The starting design is an antibody Fv, made of heavy-chain (HC) and light-chain (LC) variable domains, set against a largely helical face of a DUF2249 domain-containing protein from Mesorhizobium. Every structure and every change in binding here is predicted, not measured.

Target: MEDSMGGKARTNLQGRMAEPYDVRRLHPAKKQSAVMSMFDSLEPGHAISVVLDFDPARLKRRFEAFFADDFTWICLELGPREWLVEIGRRKPAR

Starting design: VH: EVQLVESGGGLVQPGGSLRLSCAASGFSISNQTFHWVRQAPGKGLEWVAATDTSTGDTTYADSVKGRFTISADTSKNTAYLQMNSLRAEDTAVYYCARDILAGTGILYYWGQGTLVTVSS VL: DIQMTQSPSSLSASVGDRVTITCRASQSILKFLAWYQQKPGKAPKLLIYSASKLRSGVPSRFSGSRSGTDFTLTISSLQPEDFATYYCQQVFEISTFGQGTKVEIK

The two are predicted to dock like this:
Amino acid sequence: MEDSMGGKARTNLQGRMAEPYDVRRLHPAKKQSAVMSMFDSLEPGHAISVVLDFDPARLKRRFEAFFADDFTWICLELGPREWLVEIGRRKPAR
Amino acid sequence: EVQLVESGGGLVQPGGSLRLSCAASGFSISNQTFHWVRQAPGKGLEWVAATDTSTGDTTYADSVKGRFTISADTSKNTAYLQMNSLRAEDTAVYYCARDILAGTGILYYWGQGTLVTVSS
Amino acid sequence: DIQMTQSPSSLSASVGDRVTITCRASQSILKFLAWYQQKPGKAPKLLIYSASKLRSGVPSRFSGSRSGTDFTLTISSLQPEDFATYYCQQVFEISTFGQGTKVEIK
């Protein structure tokens, strides 16, 4: 795999990631941008799961501000030490 | 209405310290993100620091890290920038700005600025 | 840090002209870009966020667009109050501004 910005989630035939994308060892300044870049690279209708070592509330608000109606968000594990979140890319309307 | 007013600027010698204040009115600074942005005379804008009043998280530009401390006091509805070990290149108008979209970095409201001059 | 390179650094234009200002990011920043207008002695004012969304109250003659890492601010018909310096800002990571573009009266 290439660097973290060039890394891509592998998805199965149902568009689900085989292994979660783990940002815990990335530089703190790169963690959120890496997640946002991975989301932006998703095909519509596909999703990624990410492992975070920080409360994702602020990251979710950035998704709301910049990706509004284009994403789905399911928190699968709720911390307090690590979170597992599934982030899906919605299909375009019409 | 919504207002941000900076104060505390002035003339200081290199190596000195100043504390800037950003008094907010028309809203509570609780659960907000505040930024300091500076502009050297005749130059462009440079982001300096940010704080999230709900989490206490702070972020700094490399040029000021270790010398400046951003903080907030919700009881006084005021954000602060403590500037230590000042250098000539810190001379600028310092703006306080509010990030209305909750940590996005988009600076919707700005104060009028306060001038800091670092000169021997 | 992500560098934002604005061009031109200055331009001269007449009222009614179409004005285009470009900002290029040193890496992908998706659409995480804002544009600001600043007049002498005043604080900057937000015009556009998310590359293309106008702040409420900003005249519709202002527009923003993105092509890859190139971002454009367009003023479709320059008005007297539009003579100012314009800055782009990336908010993808630790925030950085472009150097500014001064729009002057011809």

Numbering runs sequentially along each chain. The binder's CDR-H3 and light-chain loops gather around target Phe66, and four binder backbone groups hydrogen-bond to target Arg62. On one flank, HC Asp52 and Asp57 form salt bridges with target Arg58; on the other, LC Glu93 pairs with target Lys30. This design is the current lead until a trial beats it.

Does LC Val91→Glu hurt or help predicted binding? It hurts greatly, and valine stays. This CDR-L3 position keeps its backbone hydrogen bond to target Arg62 but stops packing against target Phe66, while HC Gly103 and Thr104 lose their bonds to Arg62. A carboxylate probably suits the aromatic neighbor poorly and unsettles the surrounding loops.

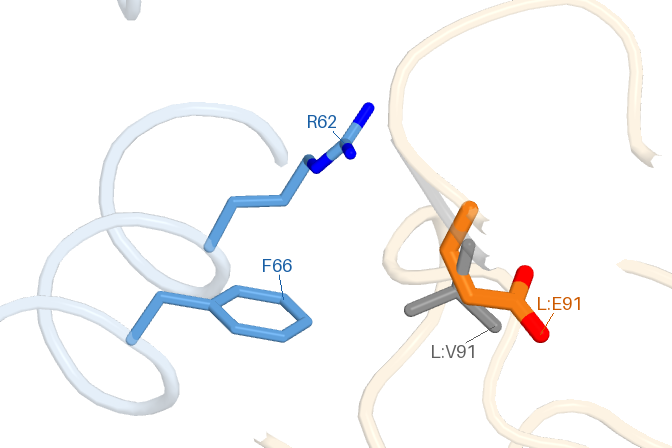
LC Val91→Glu beside target Arg62 and Phe66, with the old side chain gray, the new one orange and target residues blue. Dashes in these pictures mark polar contacts in a single prediction; the description keeps to bonds found in a majority of the models.

Is the HC Thr33→Asp variant predicted to be a poorer binder than the current lead? No, it is a better one, and takes over. Threonine in CDR-H1 has no stable contact with the target, whereas aspartate forms a salt bridge with target Arg58. Extra negative charge near that arginine is the likely benefit.

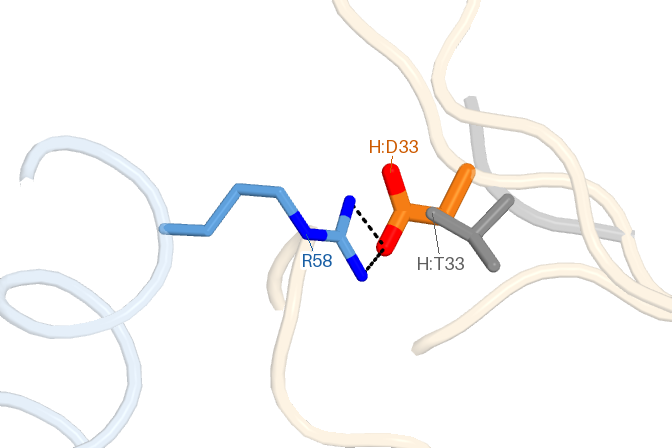
HC Thr33→Asp with target Arg58.

Could you tell me whether HC Ile106→Met with LC Phe92→Leu improves predicted affinity? No, it drops sharply, and neither swap is kept. In CDR-H3, methionine still lies against target Phe66. Leucine retains the phenylalanine's packing on target Ser33 and Met36 and its backbone bond to Arg62. These unchanged contacts do not explain the loss.

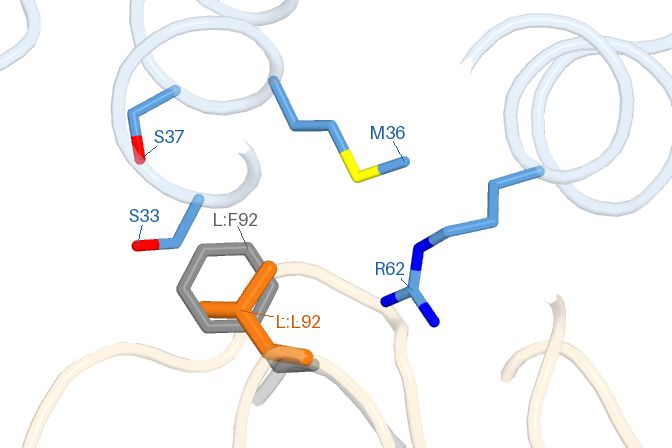
LC Phe92→Leu with target Ser33, Met36, Ser37 and Arg62.

Is predicted binding enhanced by HC Gly103→Arg? No, it is diminished, so glycine remains. The glycine's backbone bond to target Arg62 disappears, as does that of LC Phe92. The new arginine rests against target Arg58 and Arg61, where repulsion between positive charges probably outweighs the added packing.

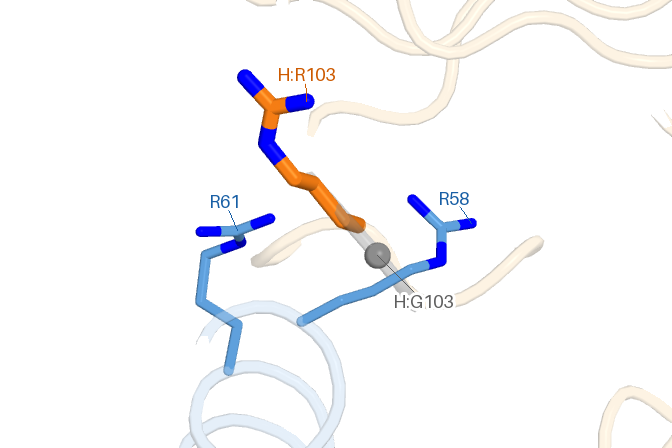
HC Gly103→Arg with target Arg58 and Arg61.

Do HC Leu101→Phe and LC Phe32→Val together hurt or help predicted binding? They help, and both join the current lead. In CDR-H3, phenylalanine packs against target Ala65, which leucine only grazed. In CDR-L1, valine keeps target Phe66 but gives up Met36, Arg62 and Phe67, and neighboring LC Lys31 stops packing on Phe66. Better cover of Ala65 or relief of crowding could be responsible, but neither swap is tested alone.

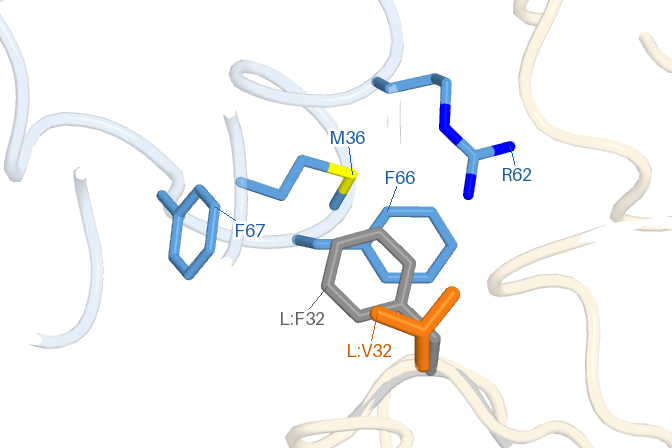
LC Phe32→Val with target Met36, Arg62, Phe66 and Phe67.

Is the variant with HC Ile106→Leu and HC Tyr108→Glu a poorer binder in the predictions? No, it is better, and becomes the current lead. Leucine meets target Phe66 as isoleucine did, and position 108 makes no lasting target contact either way. HC Thr104 loses its packing on Phe66, and LC Phe92 its backbone bond to target Arg62. The contacts leave this gain unexplained, though a better leucine fit or added negative charge facing a basic site might contribute.

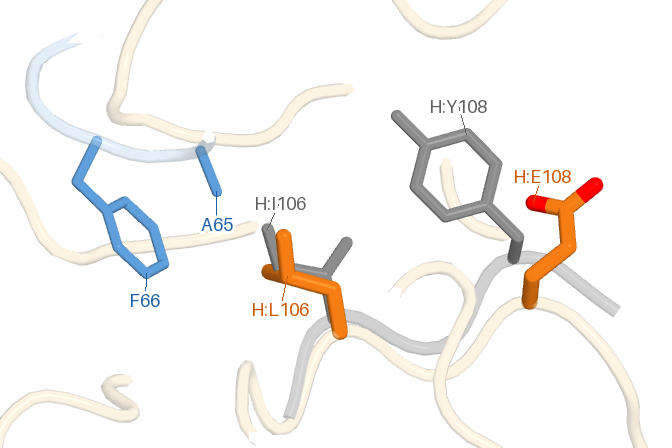
HC Ile106→Leu and Tyr108→Glu with target Ala65 and Phe66.

Would you say HC Thr104→Lys with LC Lys53→Tyr improves computed affinity? No, it falls steeply, and the pair is dropped. Threonine packs against target Arg62 and bonds to it through the backbone; lysine does neither and lies against target Ala65. In CDR-L2, tyrosine loses a faint touch on target Ala68, and LC Glu93 also stops packing on target Lys30. Losing the hold on Arg62 seems the likeliest cause, though the swaps are not separated.

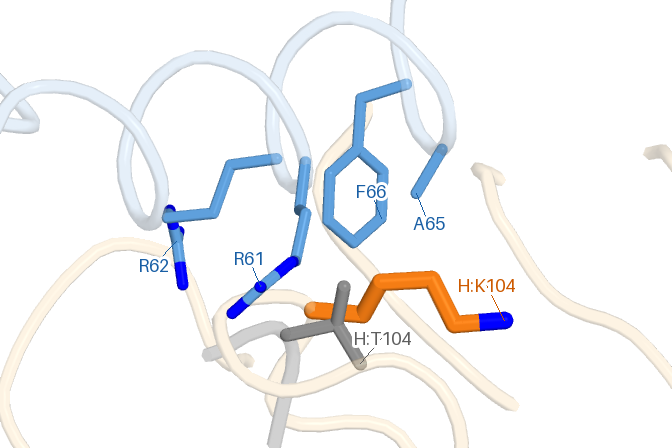
HC Thr104→Lys with target Arg61, Arg62, Ala65 and Phe66.

Is modelled binding enhanced by HC Ser54→Gly with HC Ile100→Leu? No, it is essentially unaltered, and the current lead stands. These positions, in CDR-H2 and CDR-H3, have no stable target contact before or after, which probably explains their tolerance.

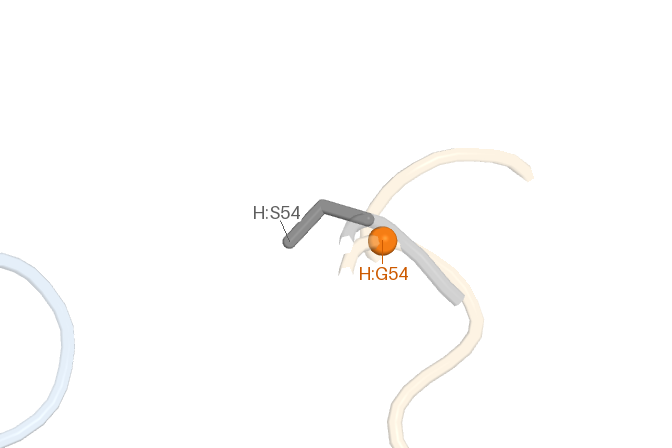
HC Ser54→Gly, with no target residue near enough to draw.

Does HC Asp99→Glu hurt or help predicted binding? Neither, so aspartate stays. The swap lengthens a CDR-H3 side chain by one carbon while preserving its charge, and neither acid engages the target consistently.

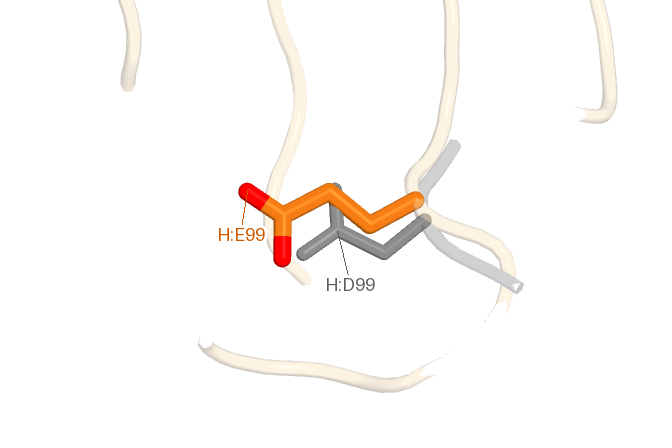
HC Asp99→Glu, with no target residue in range.

Is the variant with LC Ser50→Trp and LC Phe92→Ala predicted to be a poorer binder? Yes, much poorer, and it is set aside. In the current lead, the CDR-L2 serine sits against target Phe66 and the phenylalanine against target Ser33. The variant cannot be placed reliably on the target, so its contacts are unknown. Tryptophan may crowd Phe66, alanine may leave a gap, or both.

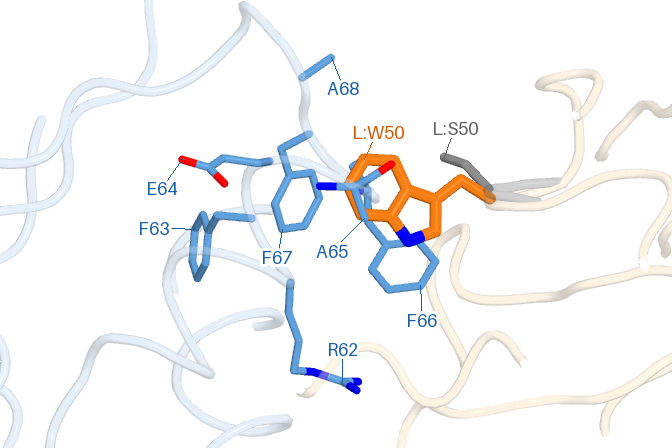
LC Ser50→Trp, with the variant laid onto the earlier design's pose, beside target residues Arg62 through Ala68.

Can you tell me whether HC Asp33→Glu with LC Ile94→Gly improves predicted affinity? No, it is steady, and neither is adopted. Glutamate loses the aspartate's packing and salt bridge with target Arg58, and glycine loses the isoleucine's contact with target Ala29. LC Phe92 regains its backbone bond to target Arg62, which may compensate. The retained negative charge may also matter more than the exact pairing.

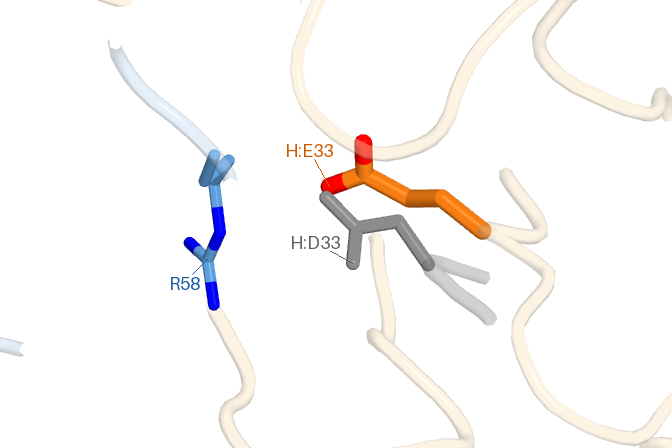
HC Asp33→Glu with target Arg58.

Is computed binding enhanced by HC Asp52→Ile with LC Lys31→Pro? No, it is about the same, and the current lead holds. Isoleucine in CDR-H2 still packs against target Arg58 but cannot form a salt bridge. Proline only brushes target Phe66, like the lysine, while LC Ser50 gains a hydrogen bond to the Phe66 backbone. That bond, or the remaining HC Asp33, may cushion the lost charge.

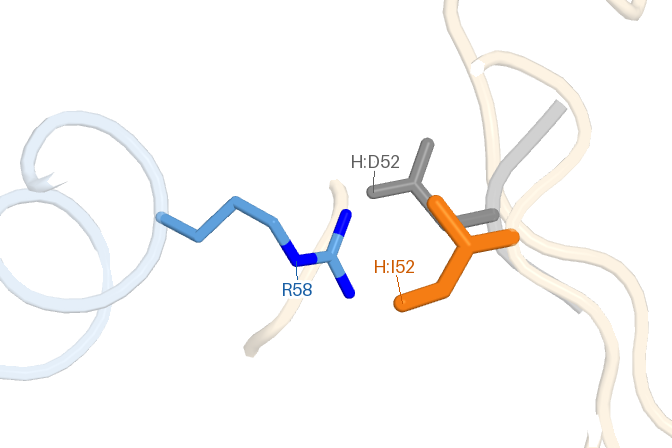
HC Asp52→Ile with target Arg58.

Does HC Ile100→Leu on its own hurt or help predicted binding? Neither, and isoleucine remains. These equally sized hydrophobic residues both lack a stable target contact, so their different branching apparently matters little.

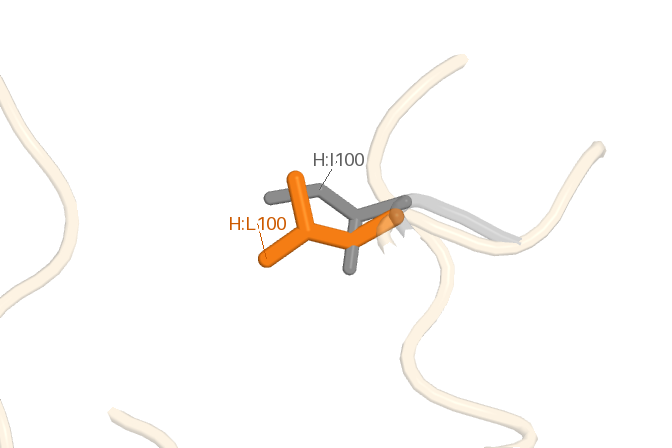
HC Ile100→Leu, with no target residue close enough to show.

Is the variant with HC Phe34→Leu and HC Ser54→Gly expected to be a poorer binder? No, an equivalent one, and it is not carried forward. Both side chains shrink, in CDR-H1 and CDR-H2 respectively, but neither position has a regular target contact to lose.

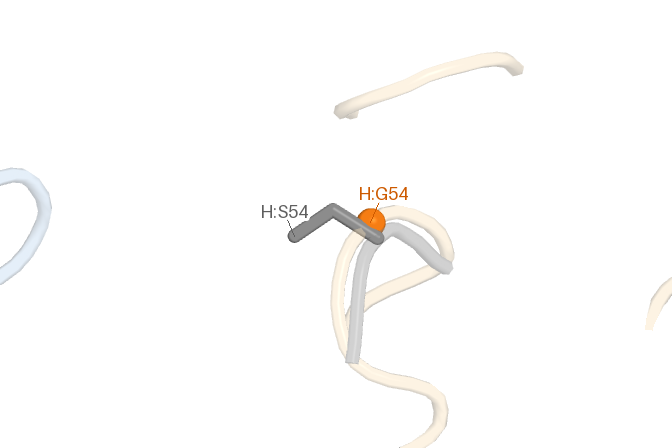
HC Ser54→Gly, with no target residue nearby to draw.

Would you say HC Thr104→Glu with LC Ser50→Leu improves predicted affinity? No, it plunges, and both are discarded. Glutamate packs on target Arg62 and Phe66 and forms a salt bridge with Arg62, but the threonine's backbone bond is gone. Leucine touches Phe66 as serine did. Meanwhile HC Leu106 and LC Val91 lose Phe66, and HC Asp52 stops packing on target Arg58. The two larger side chains may displace their neighbors at a cost the salt bridge cannot repay.

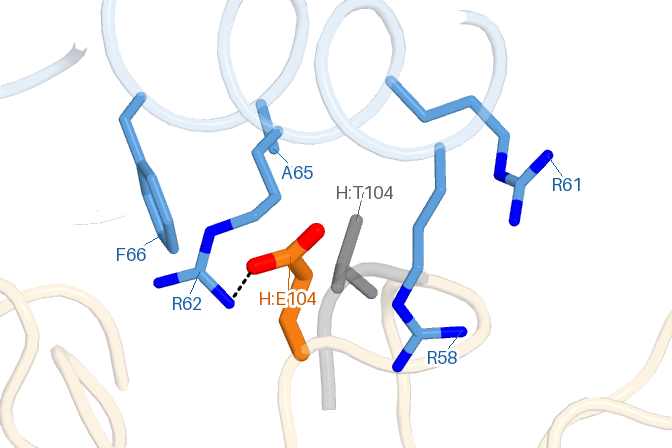
HC Thr104→Glu with target Arg58, Arg61, Arg62, Ala65 and Phe66.

Is modelled binding enhanced by HC Leu106→Thr with LC Ser50→Asn? No, it is diminished, and the current lead is retained. Threonine scarcely reaches target Phe66, where leucine packed against it, while asparagine keeps the serine's contact with that residue. HC Thr104 shifts its packing from target Arg62 to Phe66. Thinner hydrophobic cover of the ring is plausible as a cause, though asparagine may share the blame.

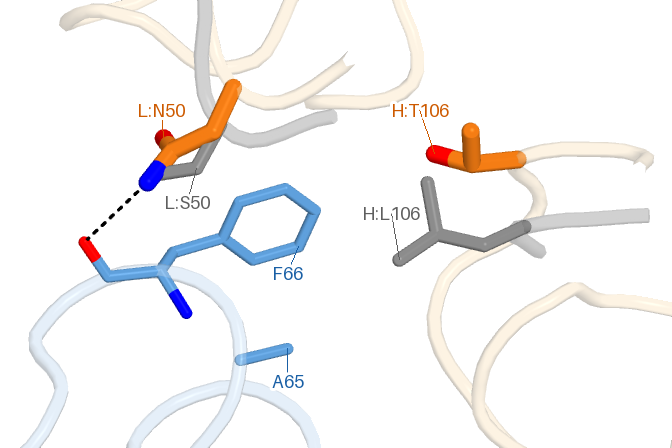
LC Ser50→Asn and HC Leu106→Thr with target Ala65 and Phe66.

Do LC Ser50→His and LC Glu93→Tyr together hurt or help predicted binding? They hurt, and neither is kept. Histidine still meets target Phe66, and LC Tyr49 gains contact with target Ala65. Tyrosine at 93 packs against target Met5, Ala29 and Lys30, but forfeits the glutamate's salt bridge to Lys30 and its packing and hydrogen bond with Ser33. Those lost polar contacts, or extra bulk at 50, could account for the decline.

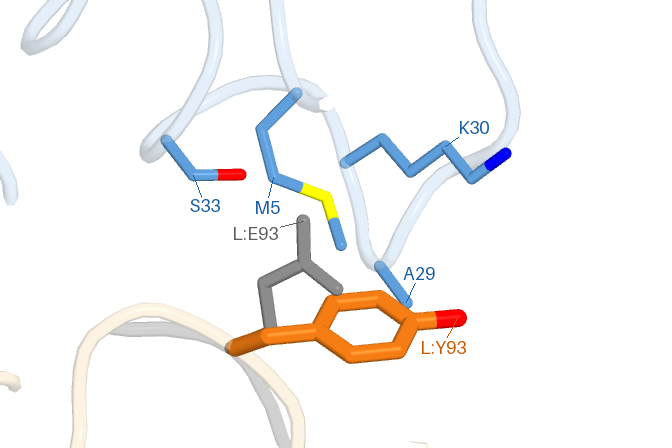
LC Glu93→Tyr with target Met5, Ala29, Lys30 and Ser33.

The best design overall carries HC Thr33→Asp, Leu101→Phe, Ile106→Leu and Tyr108→Glu, plus LC Phe32→Val. It is predicted to bind far better than the start, with a confidently modelled interface.

Final design: VH: EVQLVESGGGLVQPGGSLRLSCAASGFSISNQDFHWVRQAPGKGLEWVAATDTSTGDTTYADSVKGRFTISADTSKNTAYLQMNSLRAEDTAVYYCARDIFAGTGLLEYWGQGTLVTVSS VL: DIQMTQSPSSLSASVGDRVTITCRASQSILKVLAWYQQKPGKAPKLLIYSASKLRSGVPSRFSGSRSGTDFTLTISSLQPEDFATYYCQQVFEISTFGQGTKVEIK

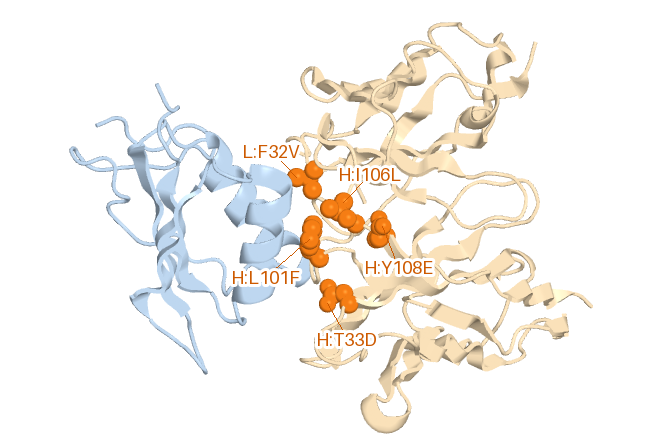
The whole final complex, with the target pale blue, the binder pale orange and side chains that differ from the start as orange spheres.

The predictions favor a close, mostly nonpolar fit around target Phe66, supplied by HC Leu106 and LC Val32 and Val91, with a small serine at LC 50. Every larger residue tried at 50 belongs to a losing variant, though always alongside another swap. At target Arg62, they favor backbone hydrogen bonds from HC Gly103, HC Thr104 and LC Val91.

On the flanks, the predictions favor acids: HC Asp33 and Asp52 at target Arg58, although either salt bridge can be lost in a variant that holds level, and LC Glu93 at target Lys30 and Ser33. LC Leu30 covers target Met36 and Asp40, and LC Phe92 is worth keeping against Ser33, since both pairs that replace it fare badly.

The predictions argue against positive charge beside target Arg58 and Arg61, an acid at LC 91, and long charged side chains at HC 104. Above all, they favor preserving the fit around target Arg62 and Phe66, even when a swap offers a new salt bridge.